Side-chain substitutions in a minibinder against chorismate mutase

Target, chorismate mutase: MPVRGIRGATTVACDQQQDVLASTSELLEQMQRVNSFALPEIAAVLFTATSDIHSVFPARAARNMGWGQVPLLCFQEVETEGALPLCIRILILWNTDLNQDQIKHVYLHGAEILRPDLISE

Starting binder, 89 residues: DRYLTEEEKSIIRKMLRVVRRLAEDDPELVELIEEAFRIAEEAGLDEIIEEFERIAEKIKGSGNRMVYHIFLQVIKYLKRIRAEWLRSR

The two are predicted to dock like this:
Amino acid sequence: MPVRGIRGATTVACDQQQDVLASTSELLEQMQRVNSFALPEIAAVLFTATSDIHSVFPARAARNMGWGQVPLLCFQEVETEGALPLCIRILILWNTDLNQDQIKHVYLHGAEILRPDLISE
Amino acid sequence: DRYLTEEEKSIIRKMLRVVRRLAEDDPELVELIEEAFRIAEEAGLDEIIEEFERIAEKIKGSGNRMVYHIFLQVIKYLKRIRAEWLRSR
């Protein structure tokens, strides 16, 4: 059974614990819903946050959702000129027989700009 | 000047809708973004880029960092279209 990557990204309104947790939870829920994965199938969830987010670890949202048995790790996003502010990115490593082109990636709020080809009419 | 295709215009409209939604609580920013919509429908690519850079400076002056950085992504996309067109000549 191969490992496939699910990419997700979102932006938060401001760096407050409630906003970070709510936006991260929303992103995780959407990633699960569109791919229909079960938690035992997940090898790990990796989070990045831009350096302007420091109120809480985004991974706390996953624990609050009952993902406590999934390996979780948070990183600071690489700082680059012109990068999105207040941005959370998630990589889910999923054990699945699906091909990588069947994986559905999720871009929400300000992060929708990263995949304009996926924005709905 | 090179004009945008309908497909390119559709993508630009989608990107500007993201910007407008992020700016919805600030009427002055909304007006700047409505100006950007109008320019993208009418002008050639070089003119669109020039006018969007002018609008970006006004957005920067407003202090809304999120709207500013997201609007810069629209300009980046337009510049990529121009670069691809120039290389295909």

The site comprised a helical stretch of the target including Gly110, Glu112, Ile113, Leu114 and Pro116, the loop from Gly82 to Leu86, and a tail carrying Ile119 and Glu121, with Thr11 and Asp52 nearby. The binder faced it with helices 1 and 4. All structures and outcomes were computed, and none was checked by experiment. Each mutant was compared with the parent sequence, meaning the best design up to that point. Substituted residues are always the binder's.

The first mutant was Arg65Lys + Val74Tyr, both in helix 4. Arg65 had grazed target Asp52 and Pro85, and Val74 had grazed target Ile113. Compared with the parent sequence, the pair was predicted to reduce affinity sharply. No reliable pose emerged. The bulky tyrosine may have crowded the interface, but it was not tested alone.

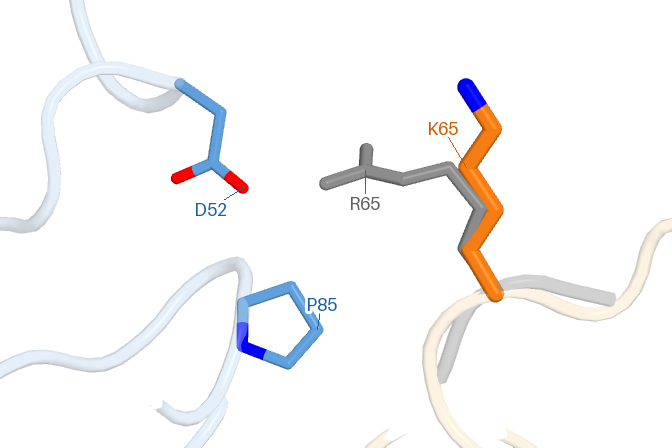
Arg65Lys laid onto the parent's pose near target Asp52 and Pro85, with the old side chain gray, the new one orange and target residues blue. Only one of the repeated predictions is pictured each time, with dashes for its possible hydrogen bonds; the discussion ignores those that don't recur across predictions.

Gln73Tyr replaced a helix 4 glutamine that hydrogen-bonded to the backbone of target Gly82 and lay against target Leu84 and Ile113. In this mutant, the binder's predicted hold was stronger. Tyrosine gave up the hydrogen bond, kept both nonpolar contacts and reached target Leu114, while binder Met66 lost target Leu86. An aromatic ring probably covered this hydrophobic patch better than an amide. Tyr73 was carried forward.

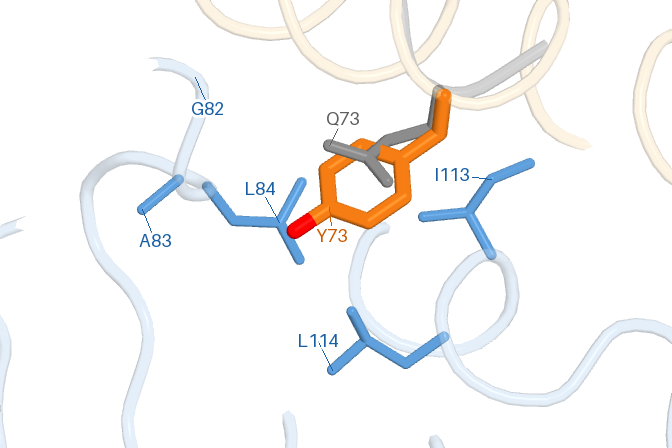
Gln73Tyr beside target Gly82, Leu84, Ile113 and Leu114.

Arg21Ile + Met66Tyr altered both helices. Arg21, in helix 1, had formed a salt bridge with target Glu112, and Met66 had rested on target Thr11 and Pro85. With these substitutions, binding would probably be severely compromised. The complex could not be modelled with confidence. Losing the charge pair, swapping flexible methionine for a rigid ring, or both could have been responsible.

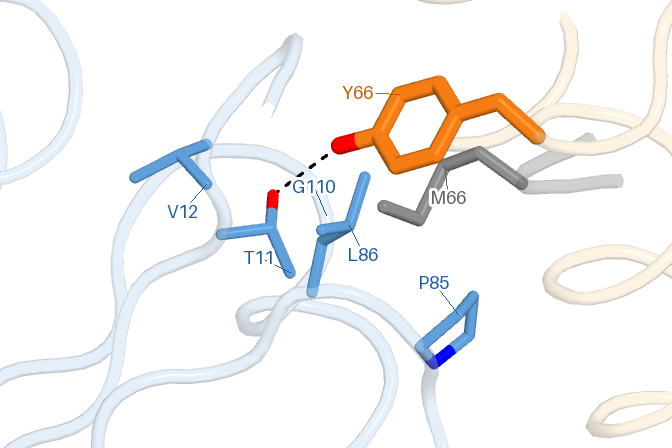
Met66Tyr near target Thr11, Pro85 and Leu86.

Arg65Val shortened the side chain that skimmed target Asp52 and Pro85. Its predicted binding was indistinguishable from that of the parent sequence, which was retained. Valine kept only a faint contact with Pro85, suggesting that this position contributed little.

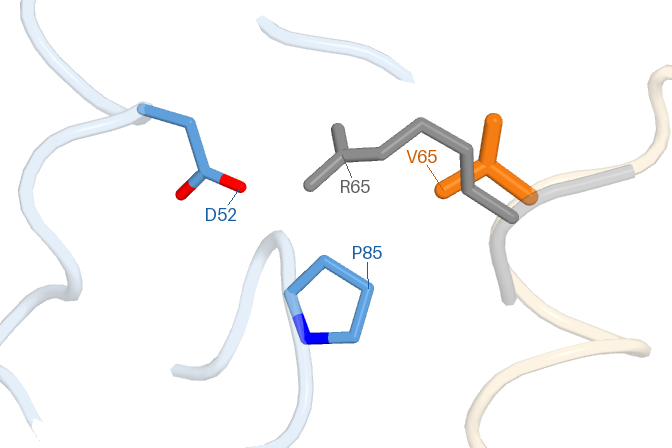
Arg65Val beside target Asp52 and Pro85.

Arg21Ala truncated the arginine paired with target Glu112. The binder bearing it was predicted to stick less well than the parent sequence. Alanine made no lasting contact with the target, and the missing salt bridge was the likely cost.

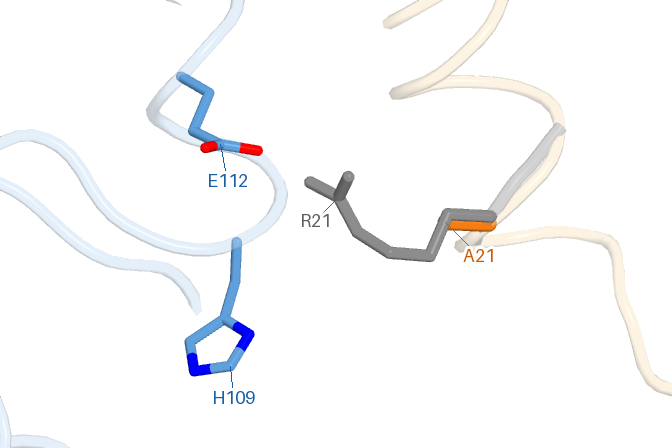
Arg21Ala near target His109 and Glu112.

Arg21Gly removed the side chain of that same partner of target Glu112. It was predicted to reduce affinity. Glycine made no stable contact, and a new one between binder Leu22 and target Gly110 did not compensate, again pointing to the value of the charge pair.

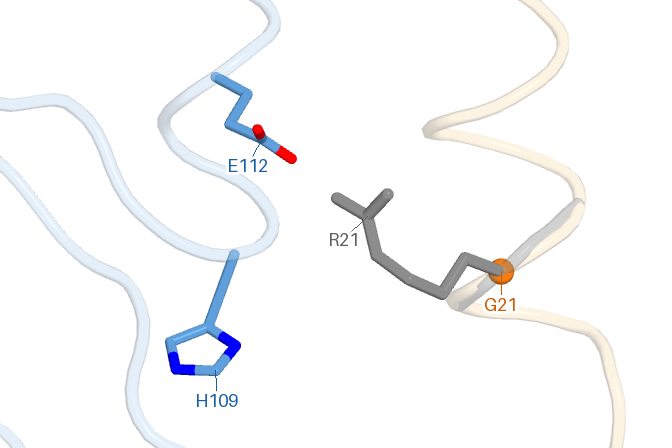
Arg21Gly near target His109 and Glu112.

Tyr73Val exchanged the ring that covered target Leu84, Ile113 and Leu114. Here the modelled hold on the target was much weaker. Valine reached only Ile113, so the position apparently needed enough length to span the patch, and hydrophobicity alone was insufficient.

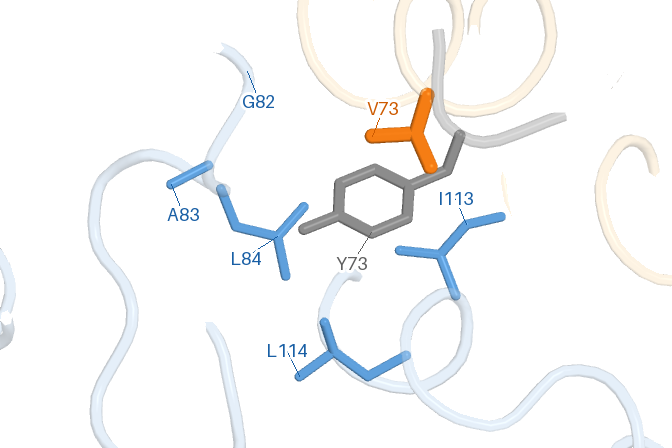
Tyr73Val beside target Leu84, Ile113 and Leu114.

Ile11Thr + Leu78Ala changed a helix 1 residue that by then only brushed target Pro116 and a helix 4 residue with no persistent target contact. With this pair, binding would probably be improved. Thr11 of the binder settled against Pro116, Ala78 stayed clear of the target, and binder Leu22 gained target Gly110. Helix 1 may have seated better, but neither substitution could be credited separately. Both entered the parent sequence.

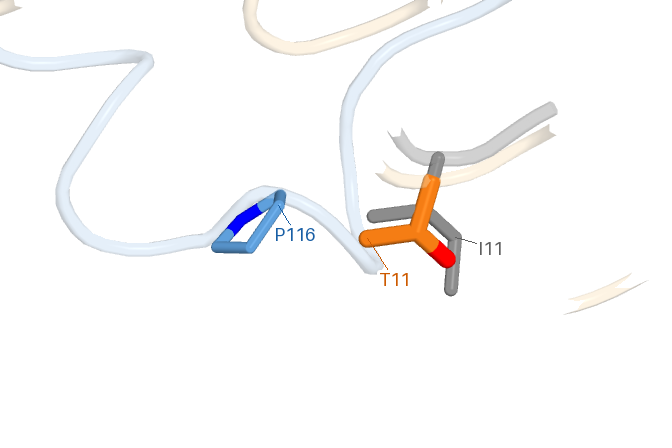
Ile11Thr beside target Pro116.

Val67Ala trimmed a helix 4 residue that made no regular contact with the target. The mutant was predicted to bind more loosely than the parent sequence. Alanine made none either, and binder Ile70 gained target Leu84, but binder Val18 lost target Glu112 and Ile119, and binder Leu22 lost target Gly110. Val67 may therefore have helped position helix 1 from within the binder.

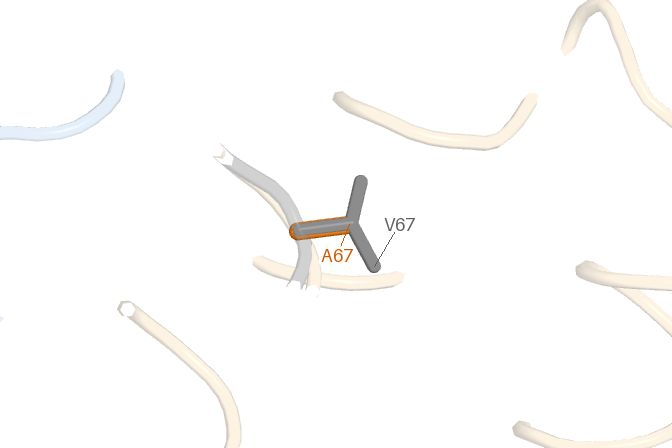
Val67Ala, with no target residue close enough to be drawn.

Lys14Leu + Arg65Ile replaced two positive charges. Lys14, in helix 1, had lain along target Ile119 and Glu121 and formed a salt bridge with the latter, while Arg65 in this parent paired with target Asp52. The mutant was expected to stick far less well. Leu14 and binder Met15 moved onto target Leu118, and Ile65 merely grazed target Pro85. Binder Ser10, Met15 and Val18 lost target Glu121, Pro116 and Ile119, respectively, suggesting that the target's tail had shifted against helix 1.

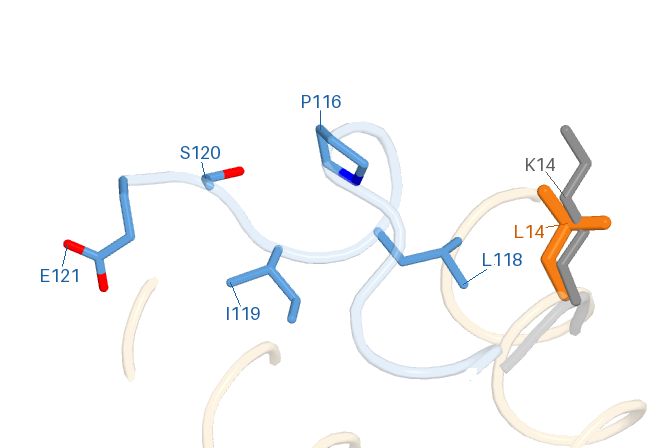
Lys14Leu beside target Leu118, Ile119 and Glu121.

Arg21Gly was then made in the parent carrying Thr11 and Ala78, where the arginine still paired with target Glu112. It was again predicted to reduce affinity. Glycine had no sustained contact, and although binder Ile70 gained target Leu84, this apparently could not replace the salt bridge.

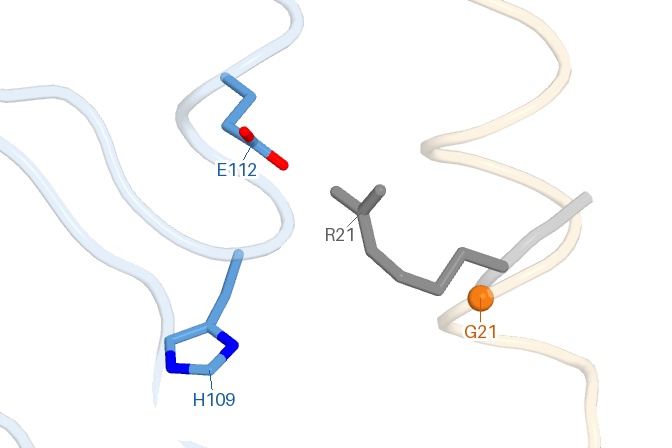
Arg21Gly near target His109 and Glu112.

Val18Pro + Arg65Lys changed a helix 1 valine nestled against target Glu112, Ile113 and Ile119, together with the arginine paired with target Asp52. The predicted hold was far weaker, and no dependable pose was found. Proline lacks the backbone NH needed for helical hydrogen bonding, so distortion of helix 1 was a plausible cause.

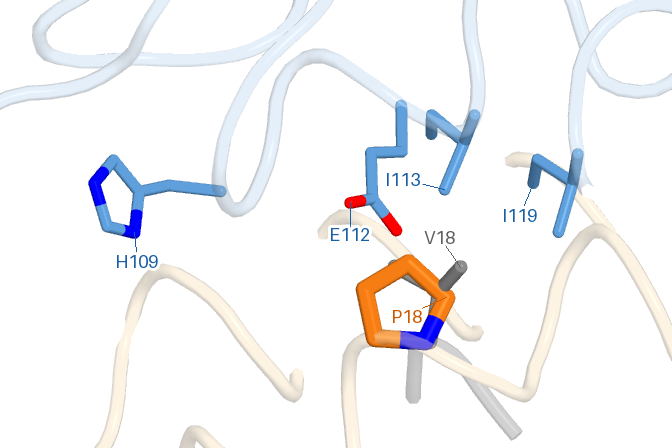
Val18Pro near target Glu112, Ile113 and Ile119.

Arg65Lys alone kept the positive charge of the residue bridging to target Asp52. Binding would probably be unaffected by it, and the parent sequence was kept. Lysine lost the bridge and only brushed target Pro85, so the bridge seemed dispensable. This implicated Val74Tyr and Val18Pro in the two earlier mutants containing Lys65.

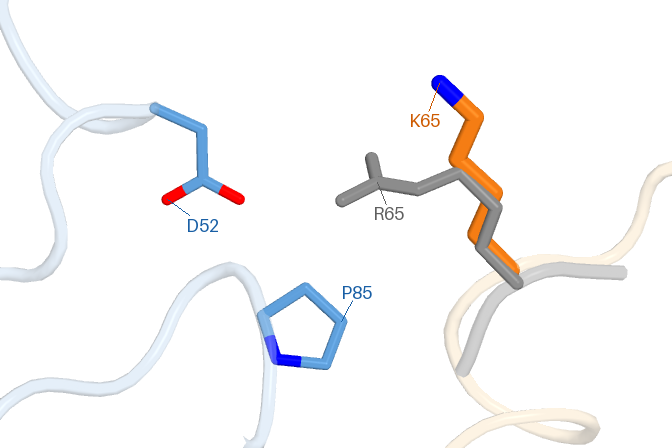
Arg65Lys beside target Asp52 and Pro85.

Ile70Ala shrank a helix 4 side chain that had pressed against target Gly110 and Ile113. The mutant was predicted to bind more tightly than the parent sequence. Alanine only grazed target Leu84 and Ile113, but binder Met66 gained Leu84, and binder His69 gained Leu84 and target Ala83. Isoleucine may have been a little too large for the helix to seat comfortably. Ala70 was carried forward.

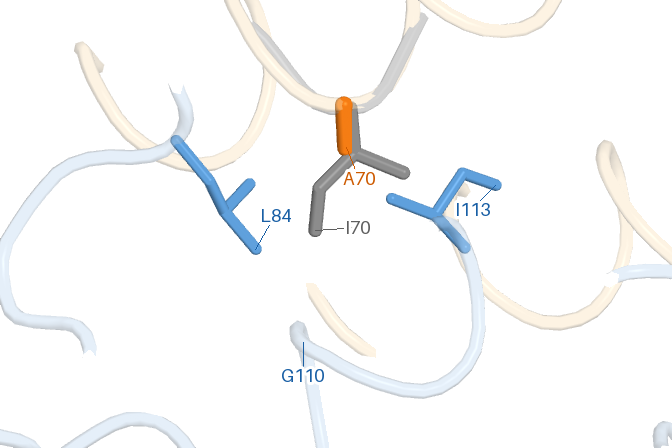
Ile70Ala beside target Leu84, Gly110 and Ile113.

Ala70Val restored some bulk where alanine lightly touched target Leu84 and Ile113. This binder was expected to stick about as well as the parent sequence, so alanine stayed. Valine rested on Ile113, while binder Val18, Met66 and His69 lost target Ile113, Leu84 and Ala83, respectively. The position seemed to accept either residue smaller than isoleucine, and the extra loop contacts did not by themselves explain the earlier gain.

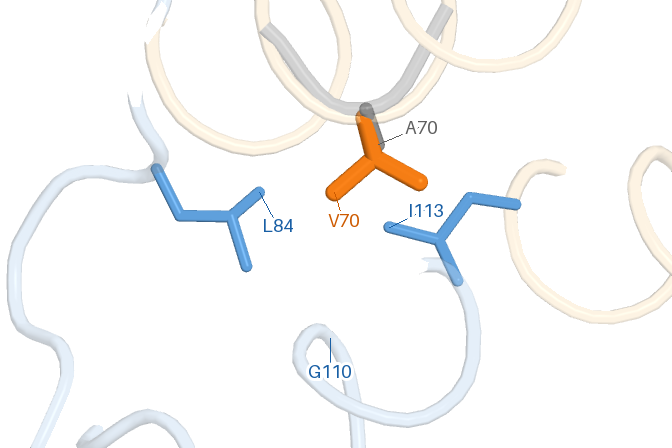
Ala70Val beside target Leu84, Gly110 and Ile113.

Lys14Leu alone replaced the lysine that lay along target Ile119 and paired with target Glu121. It was predicted to reduce affinity greatly. Leu14 and binder Met15 again moved onto target Leu118, as Met15 lost target Pro116 and binder Val18 lost Ile119. New contacts with Ile119, from binder Tyr73 and a hydrogen bond from binder Arg80 to its backbone, did not compensate. Lysine probably anchored the tail through both its charge and its long aliphatic stem.

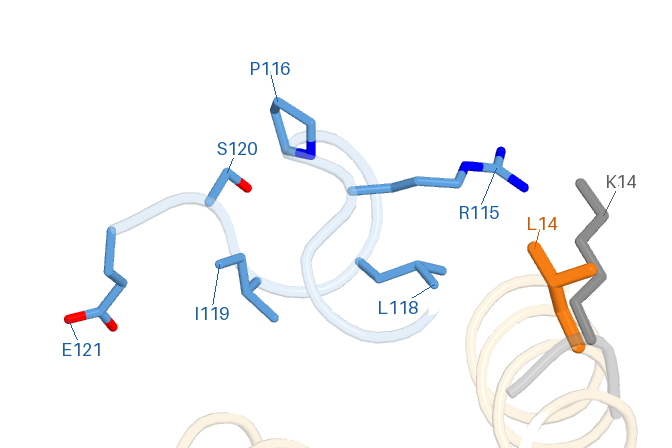
Lys14Leu beside target Pro116, Leu118, Ile119 and Glu121.

Arg21Glu reversed the charge that paired with target Glu112. In this mutant, the computed hold was much weaker. Two carboxylates now lay close together, and binder Lys14 also lost its bridge to target Glu121. Repulsion probably explained why the penalty exceeded that of alanine or glycine.

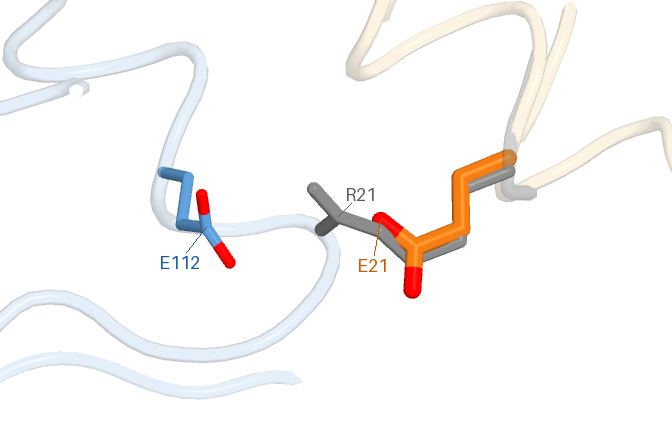
Arg21Glu beside target Glu112.

Leu72Phe + Tyr73Gln altered neighbors in helix 4. Leu72 had skimmed target Gly82, and Tyr73 had covered target Ile113 and Leu114. With both substitutions, binding would probably be compromised. Phe72 lay against Gly82, Gln73 hydrogen-bonded to the Gly82 backbone and kept Ile113, and binder Arg17 bonded to the backbone of target Ser120, but Leu114 was no longer covered. This agreed with the earlier preference for tyrosine, although the effect of Phe72 was not isolated.

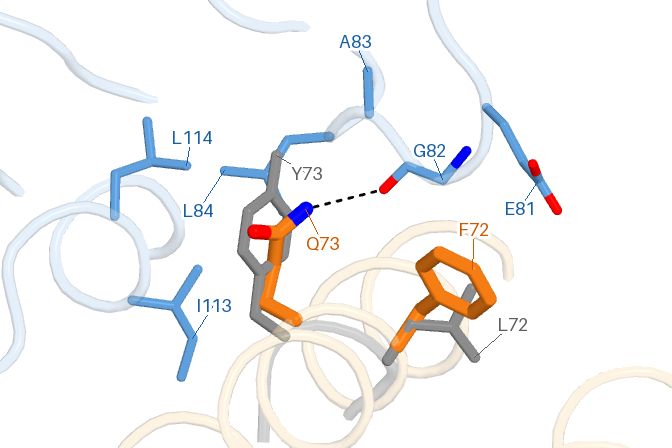
Leu72Phe + Tyr73Gln near target Gly82, Leu84, Ile113 and Leu114.

Leu72Pro replaced the leucine in marginal contact with target Gly82. Its predicted binding was about equal to that of the parent sequence, and it was not adopted. Proline made no lasting target contact, suggesting a peripheral position, though the contacts did not explain why a proline was tolerated within the helix.

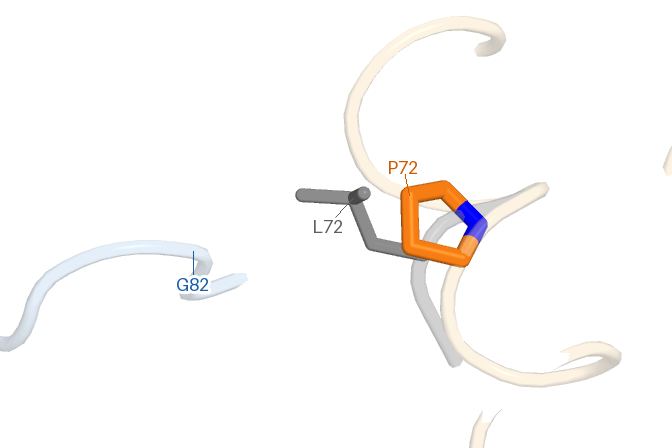
Leu72Pro near target Gly82.

The best design overall was Ile11Thr + Ile70Ala + Gln73Tyr + Leu78Ala. It was predicted to bind far better than the starting binder, with a confidently modelled interface.

Final binder: DRYLTEEEKSTIRKMLRVVRRLAEDDPELVELIEEAFRIAEEAGLDEIIEEFERIAEKIKGSGNRMVYHAFLYVIKYAKRIRAEWLRSR

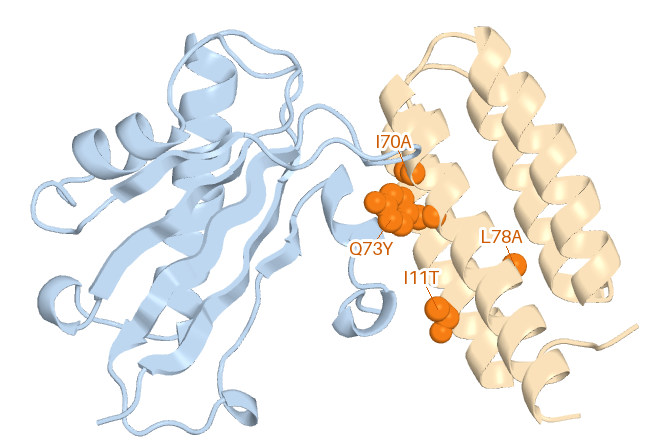
The final complex, with the target pale blue, the binder pale orange and side chains differing from the start as orange spheres.

Overall, the predictions favored a hydrophobic center flanked by two charge pairs. On helix 1, they favored long, positive side chains at binder positions 14 and 21, opposite target Glu121 and Glu112. Between these, binder Met15 and Val18 covered target Ile113 and, respectively, Pro116 and Ile119. On helix 4, they favored tyrosine at 73 over target Ile113 and Leu114, alanine or valine at 70, and valine over alanine at 67. Binder Met66 and His69 lay along the target loop around Leu84 and Pro85, with His69 also hydrogen-bonding to its backbone, though neither was varied alone. Thr11 and Ala78 in the binder were favored as a pair, and positions 65 and 72 appeared permissive. The predictions argued against leucine at 14, loss or especially reversal of the charge at 21, and a short side chain at 73. Proline at 18 and tyrosine at 66 or 74 were also suspect, on evidence from double mutants only.